Nanobody designs against a gammaproteobacterial restriction endonuclease

A histidine on one of the target's helices sits in the middle of this site, where side chains from two of the nanobody's loops meet it. The target is a restriction endonuclease from Gammaproteobacteria, possibly just one domain of the enzyme. All structures and changes in binding described here are computed, and none is measured.

Target sequence: MDVNDIVAVVNNQKAAALSLSKGGWEGWLQCELWYYLNVTKQPAESTEREVKYPNNPQYCDLVSGNQWIELKAFGEFREGDEQRFMDSVAQDVHKLGNIPHGANGFAAVVVSKSIGDAVRQAFINRGWHGFTRTDAEYVSIFSLTTQA

Starting nanobody: QVQLQESGGGTVQPGGSLKLSCSAAPELYSRLQIVGWFRQAPGQEREFVAGIYLNVGIPYYADSVKGRFTISRDNAMNAVYLQMNSVKAEDTAVYYCAAILKWLNLENRENYDYWGQGTQVTVSS

Predicted structure:
């Protein structure tokens, strides 16, 4: 899968509304992306949810073929929320260090388009590079790929 | 020959600050995916302190140092730094720079391909 699969899932009124709410909505995104990848696209390889990392007690959001996917979806920032958000993104990137040898990692961060510039600036302020921004109709998607 | 070189160790008072540096030759540095700092106090195993994914600049910290230590990189200087603030007696250890060629779990010392010689940090009044 790639970022265009996420665009297909989030170009609707439900994602638009969730992206403006308080708190995280990655649970909704994970479920909808799983449904899209397995049922709507009907690929040769299945996508599984909540797959345990090898030799690690943590779970990955989605695994699609050889690709391990961590998702973050965040609503509006409140006081203090930016640092917690950025810490959770760093945690997702760290978790992808546990993928099997020869596998590919994919981290995606989805926010309202209205805060997309603020999120990009938060990356710049911290010296974080490697996230590619893709704007959908209602949301901004920041994606990063890794290879083990 | 030493492929990673640490510098900046020394004696510091509790609550003080110290900056450690780790450098590598350009040809090695350009191949690295991860640089990490580990430390070892007498009678203890080497423990993870902080690490950074070099290409993306994203850091990760052990709980014991989070909020007090900052890891950073300068790819132009082929160097990684560990800024140690609000140091405590328990931070006394030999600090090792280490590096991984692949994107792996940076907390796991078994994943590291290269190790520096170590630099002593002593926190004393």
């Amino acid at each position: 899968m790639d970022v265009n699969d996420i665009v297909a899932v989030v170009n609707n009124q439900k994602a638009a509304a969730l992206s403006l709410s308080k708190g995280g909505w990655e649970g909704w995104l994970q479920c909808e992306l799983w449904y899209y990848l397995n049922v709507t696209k009907q690929p040769a390889e299945s996508t599984e949810r909540e797959v345990k990392y090898p030799n690690n007690p943590q779970y990955c959001d989605l695994v699609s073929g050889n690709q391990w996917i961590e998702l973050k979806a965040f609503g509006e920032f409140r006081e203090g929320d930016e640092q917690r958000f950025m810490d959770s993104v760093a945690q997702d990137v760290h978790k992808l260090g546990n993928i099997p040898h020869g596998a590919n990692g994919f981290a995606a961060v989805v926010v309202s388009k209205s805060i997309g510039d603020a999120v990009r600036q938060a990356f710049i302020n911290r010296g974080w590079h490697g996230f590619t921004r893709t704007d959908a109709e209602y949301v901004s998607i920041f994606s990063l790929t890794t290879q083990a | 020959q030493v492929q990673l070189q640490e510098s900046g160790g020394g004696t510091v008072q509790p609550g003080g600050s110290l900056k450690l540096s780790c450098s590598a030759a350009p040809e090695l540095y350009s191949r690295l995916q991860i640089v990490g700092w580990f430390r070892q106090a007498p009678g203890q195993e080497r423990e993870f302190v902080a690490g950074i994914y070099l290409n993306v600049g994203i850091p990760y910290y052990a709980d014991s140092v989070k909020g007090r230590f900052t890891i950073s990189r300068d790819n132009a200087m082929n160097a990684v730094y560990l800024q140690m603030n609000s140091v405590k007696a328990e931070d006394t250890a030999v600090y090792y720079c280490a590096a991984i060629l692949k994107w792996l779990n940076l907390e796991n010392r078994e994943n590291y391909d290269y190790w520096g010689q170590g630099t002593q940090v002593t926190v004393s009044s």

Residues are numbered sequentially along each chain, not by an antibody scheme. The histidine is the target's His94, contacted at the start by the binder's Tyr53 and Tyr60 in CDR2 and Leu106 and Glu107 in CDR3. CDR2 also lies against the target loop around Trp128 and His129, while CDR3 reaches the helical residues Gly97 and Asn98. Each design edits the best design so far and is compared with it.

Design 1. When Y53F and L104R are introduced, the predicted complex is tighter. In CDR2, Phe53 packs against the target's Val93 and His94 as the tyrosine did, but has no hydroxyl to hydrogen bond with His94. In CDR3, Leu104 only grazed the target's Gly97, whereas the longer, polar Arg104 reaches the target's His101, resting against it and forming a hydrogen bond. The binder's Tyr60 also gains packing against the target's Gln91. This design cannot separate the two edits, and both are carried forward.

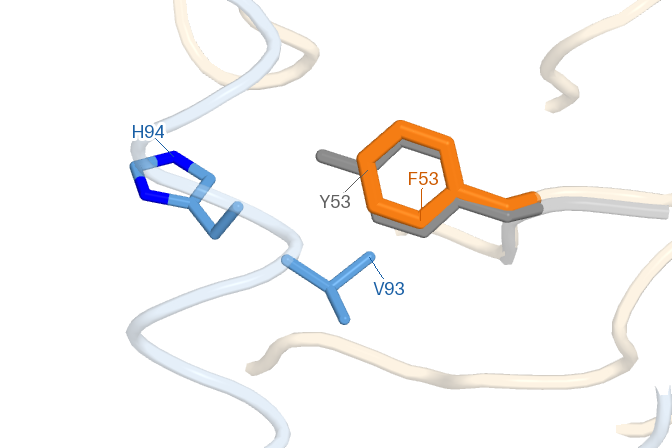
Y53F beside the target's Val93 and His94, with the old side chain in gray, the new one in orange and target residues in blue. Each close-up shows one of several predicted models, with close polar atoms joined by dashes; the text counts only contacts that most of the models share.

Design 2. According to the prediction, the E107L variant binds much worse than the best design so far. Glu107 in CDR3 both touches the target's His94 and hydrogen bonds to it. Leucine keeps the contact but cannot accept a hydrogen bond, which suggests that the histidine needs a polar partner here. Glu107 stays.

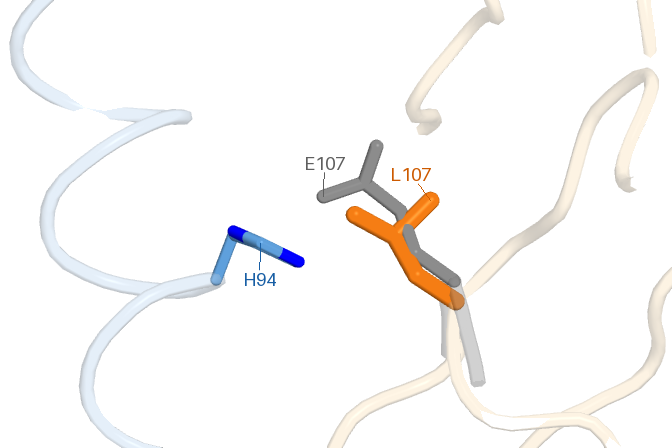
E107L beside the target's His94.

Design 3. With G57W and P59Y, the nanobody is predicted to be a far weaker binder. In CDR2, Gly57 lies lightly against the target's Arg126, Gly127 and Trp128, and Pro59 packs on Trp128. The variant cannot be placed reliably, so it has no contacts to interpret. Two large rings may crowd the loop, but neither can be blamed individually, and neither is kept.

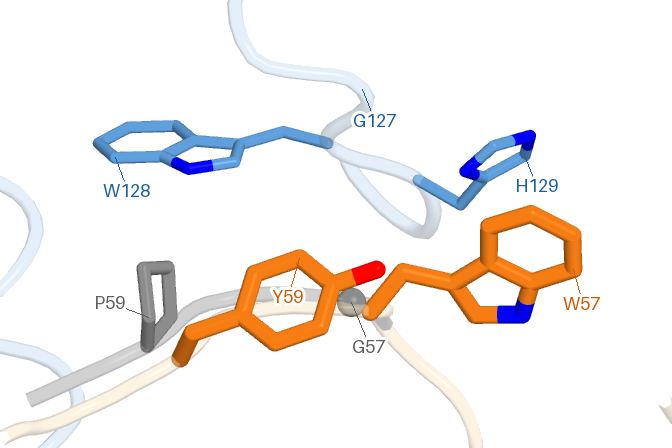
G57W and P59Y near the target's Gly127, Trp128 and His129.

Design 4. The binder receives G57Y alone, and the computed outcome is a decline in binding. Tyr57 packs against the target's Gly127, which the glycine scarcely reached, so the new contact does not explain the result. A bulky ring may fit poorly between the two loops, or CDR2 may miss the backbone freedom of glycine. The edit is dropped.

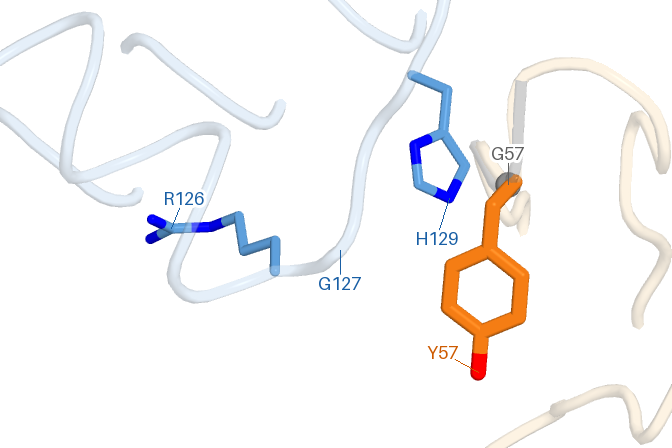
G57Y near the target's Arg126, Gly127 and His129.

Design 5. For the V56Y variant, the modelled interface binds better. Val56 in CDR2 makes a backbone-to-backbone hydrogen bond with the target's His129 and packs against His129 and Leu144. Tyrosine preserves all this, extends the packing to Gly130 and hydrogen bonds to the backbone of Thr145 in a target strand. A long ring with a polar tip seems well suited to spanning loop and strand. The binder's Trp103 also settles against the target's Leu96 and Gly97 and bonds to the Leu96 backbone. V56Y is carried forward.

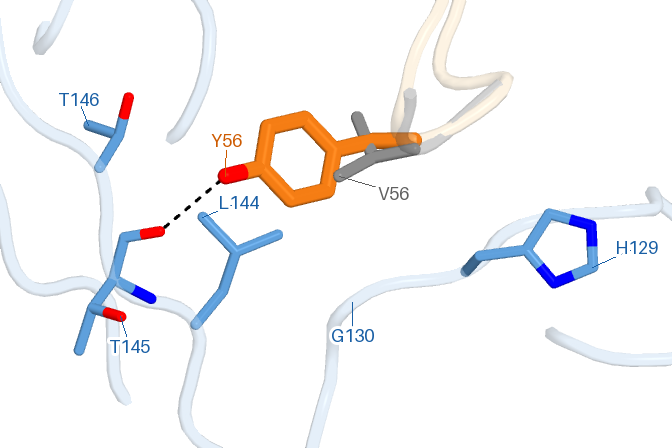
V56Y among the target's His129, Gly130, Leu144, Thr145 and Thr146.

Design 6. Swap in N55I and Y56V, and the nanobody is expected to bind far more weakly. Returning to valine gives up the contacts with the target's Gly130 and Thr145, and the binder's Trp103 loses its hold on Leu96 and Gly97. Position 55 in CDR2 only brushes the target's His129 with either side chain, so contacts say little about what isoleucine adds to the loss. Both edits are discarded.

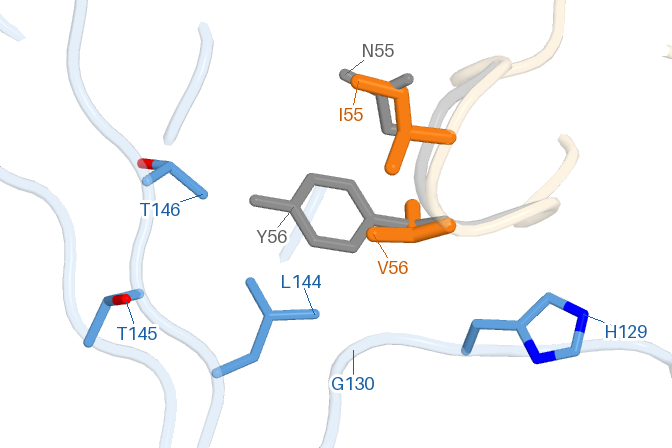
Y56V and N55I, shown with the target's His129, Gly130, Leu144, Thr145 and Thr146.

Design 7. When P59A is introduced, the computed complex is much weaker. Proline packs against the target's Trp128, while the smaller alanine makes only glancing contact with Trp128 and Ala90. Over in CDR3, Trp103 again loses the target's Leu96 and Gly97. Proline probably provides both a nonpolar surface for the tryptophan and a rigid backbone that helps seat the binder. Pro59 stays.

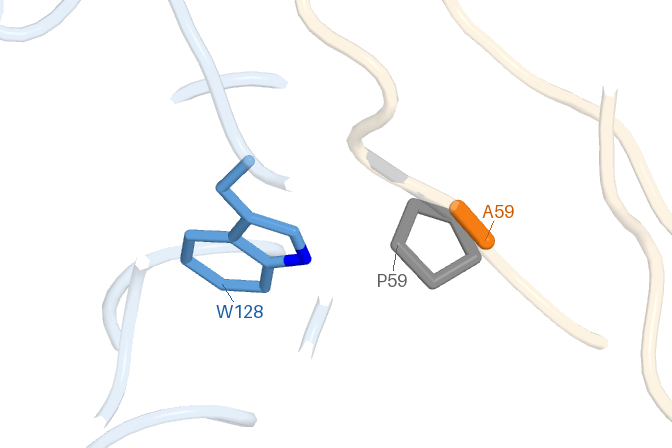
P59A beside the target's Trp128.

Design 8. The prediction has the N105S variant binding worse than the best design so far. Position 105 in CDR3 keeps its backbone hydrogen bond to the target's Gly97, but serine loses the asparagine's packing and hydrogen bond with Asn98, presumably because it is too short. Nearby, the binder's Arg104 stops packing on His101 and Glu107 loses its bond to His94. Asn105 is retained.

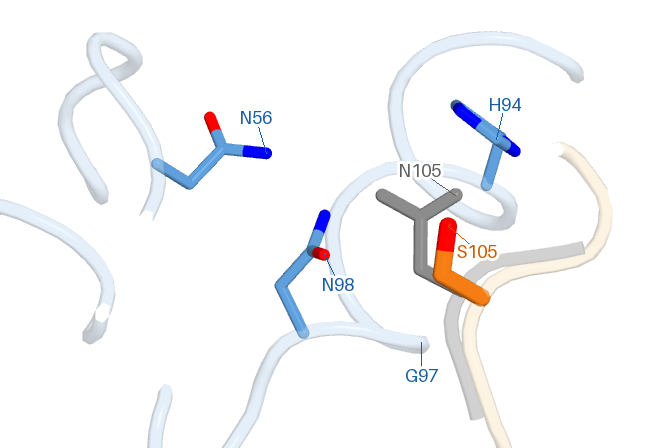
N105S near the target's Asn56, His94, Gly97 and Asn98.

Design 9. As a variant of the best design so far, I58P with W103Y is a much weaker binder in the model. Ile58 in CDR2 packs against the target's Ala90, Val93 and Trp128. Trp103 in CDR3 covers Val93, Leu96, Gly97, Thr146 and Ala148 and bonds to the Leu96 backbone. No dependable binding arrangement emerges for the variant. A second proline beside Pro59 could distort CDR2, or tyrosine could suit the largely nonpolar patch poorly. Neither edit is kept.

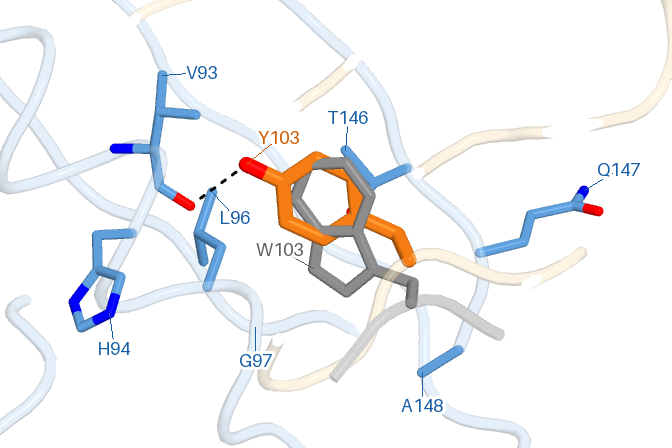
W103Y near the target's Val93, His94, Leu96, Gly97, Thr146, Gln147 and Ala148.

Design 10. The binder receives Y56F and P59F, and the predicted outcome is a steep decline. Phenylalanine at 56 lacks the hydroxyl that could bond to the target's Thr145 backbone, and at 59 it displaces the proline that rests on Trp128. The variant's position on the target is uncertain. Losing proline alone is costly in design 7, so this result need not mean that the hydroxyl is essential. Both edits are dropped.

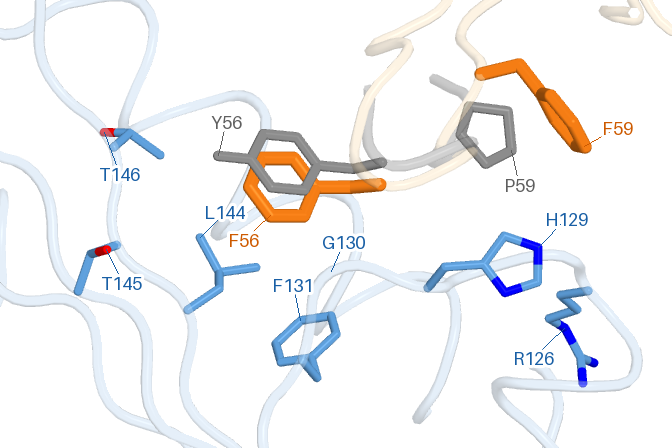
Y56F and P59F near the target's Arg126, His129, Gly130, Phe131, Leu144, Thr145 and Thr146.

Design 11. For the F53T variant, the computed interface binds worse. Phe53 lies against the target's Val93 and His94, whereas threonine makes no consistent contact with the target. The binder's Trp103 also loses its bond to the Leu96 backbone. Tyrosine and phenylalanine both reach the helix, so this position appears to need the size of a ring. Phe53 stays.

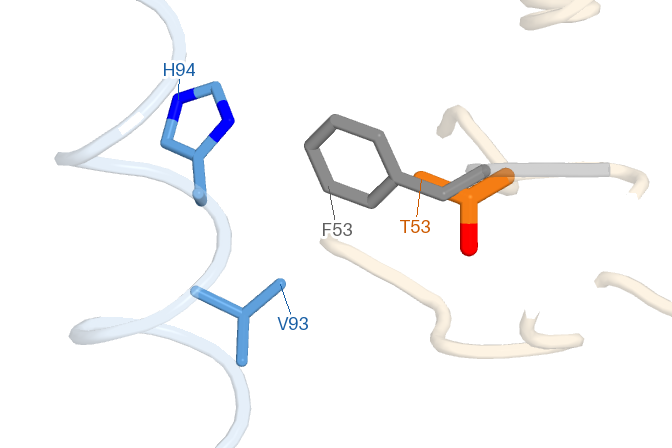
F53T beside the target's Val93 and His94.

Design 12. Swap in Y56R and R104E, and the predicted binding ends up far weaker. The first edit replaces the ring lying on the target's His129, Gly130 and Leu144 with a flexible, charged chain. The second reverses the charge facing His101. The model cannot dock this variant convincingly, and the effects cannot be separated. Neither edit is carried forward.

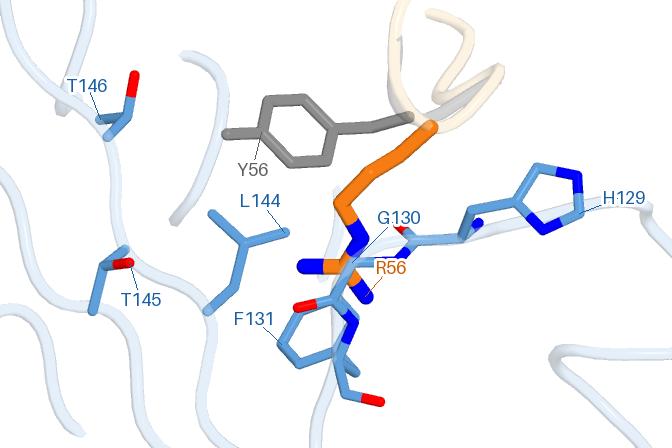
Y56R near the target's His129, Gly130, Phe131, Leu144, Thr145 and Thr146, with the variant laid onto the earlier design's pose.

Design 13. When Y60V and N105Y are introduced, the modelled complex is much weaker. Val60 still touches the target's His94 but cannot make the tyrosine's hydrogen bond to Gln91. Tyr105 keeps the backbone bond to Gly97 and packs against His94, Lys95 and Asn98, but loses the hydrogen bond to Asn98. The binder's Leu106 gains a backbone bond to His94, while Glu107 loses its own bond there and Arg104 leaves His101. The added packing apparently fails to make up for the lost polar pairings. Both edits are discarded.

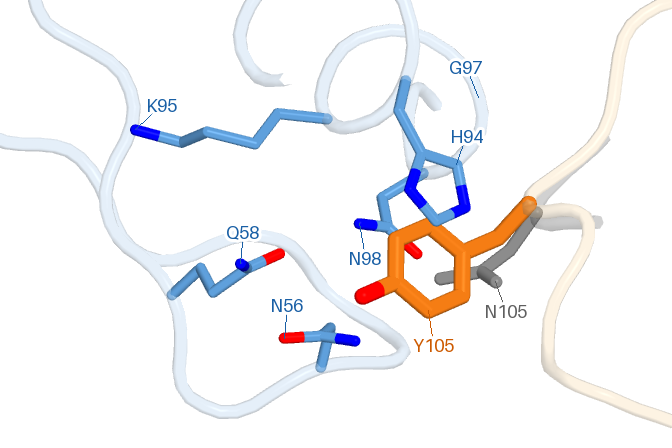
N105Y near the target's Asn56, Gln58, His94, Lys95, Gly97 and Asn98.

Design 14. According to the prediction, the variant with G57N and W103F binds better than the best design so far. Asn57 packs against the target's Gly127 and hydrogen bonds to its backbone, a bond that Tyr57 does not make in design 4. Phe103 still covers the target's Val93, Leu96, Gly97 and Thr146, though it gives up Ala148 and the bond to Leu96. The binder's Tyr56 gains contact with Thr146, and Ile58 loses Val93. A compact amide may suit the exposed loop backbone, but neither edit is tested alone. Both are carried forward.

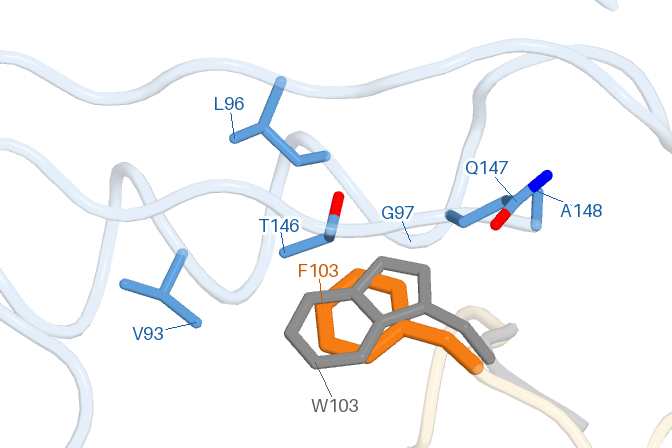
W103F near the target's Val93, Leu96, Gly97, Thr146, Gln147 and Ala148.

Design 15. As a variant of the best design so far, R104L is predicted to be about as effective a binder. Leucine gives up the hydrogen bond to the target's His101 and only skims Gly97. That bond therefore seems to add little, which hints that Y53F drives the gain in design 1, although the surrounding residues now differ. Arg104 stays.

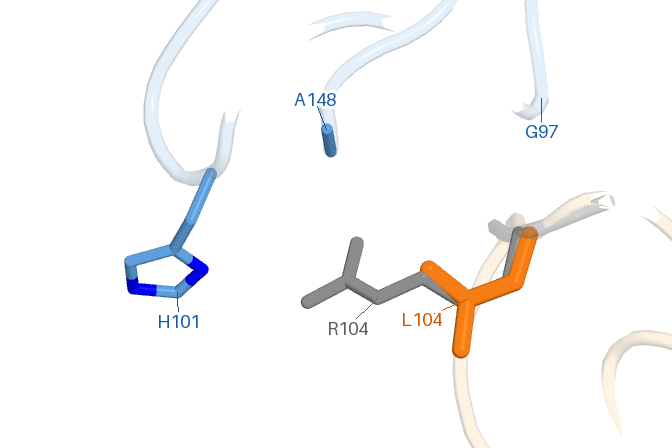
R104L near the target's Gly97, His101 and Ala148.

The best design overall is design 14, which carries Y53F, V56Y, G57N, W103F and L104R. Its interface is modelled with confidence, and it is predicted to bind far better than the starting nanobody.

Final nanobody: QVQLQESGGGTVQPGGSLKLSCSAAPELYSRLQIVGWFRQAPGQEREFVAGIFLNYNIPYYADSVKGRFTISRDNAMNAVYLQMNSVKAEDTAVYYCAAILKFRNLENRENYDYWGQGTQVTVSS

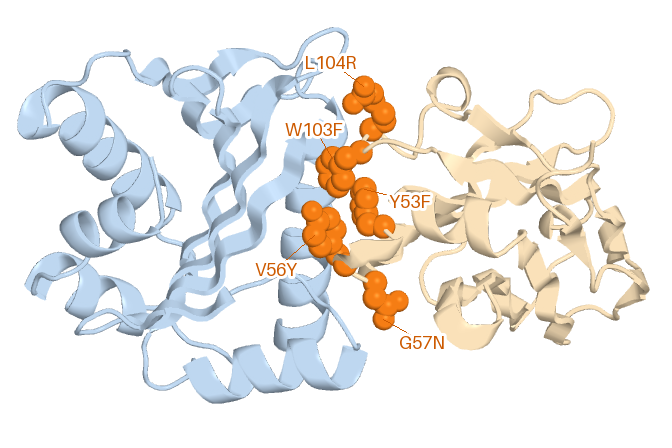
The final complex, with the target in pale blue, the binder in pale orange and the side chains that differ from the start as orange spheres.

The predictions favor a binder that surrounds the target's His94 with both rings and polar partners: phenylalanine at 53 against Val93 and His94, glutamate at 107 bonding to His94, and asparagine at 105 reaching Asn98. Leu106 and Tyr60 also touch the histidine, and Tyr60 bonds to Gln91, though neither is tested alone.

Along the target's loop and strand, they favor tyrosine at 56, spanning His129 to Thr145, and proline at 59 against Trp128, with Ile58 packing alongside. Asparagine at 57 and phenylalanine at 103, which covers the patch around Leu96, are favored as a pair. Position 104 accepts arginine or leucine. The edits to avoid, on these predictions, are a bulky ring at 57, small side chains at 53 or 105, replacement of Pro59, and a nonpolar residue in place of Glu107.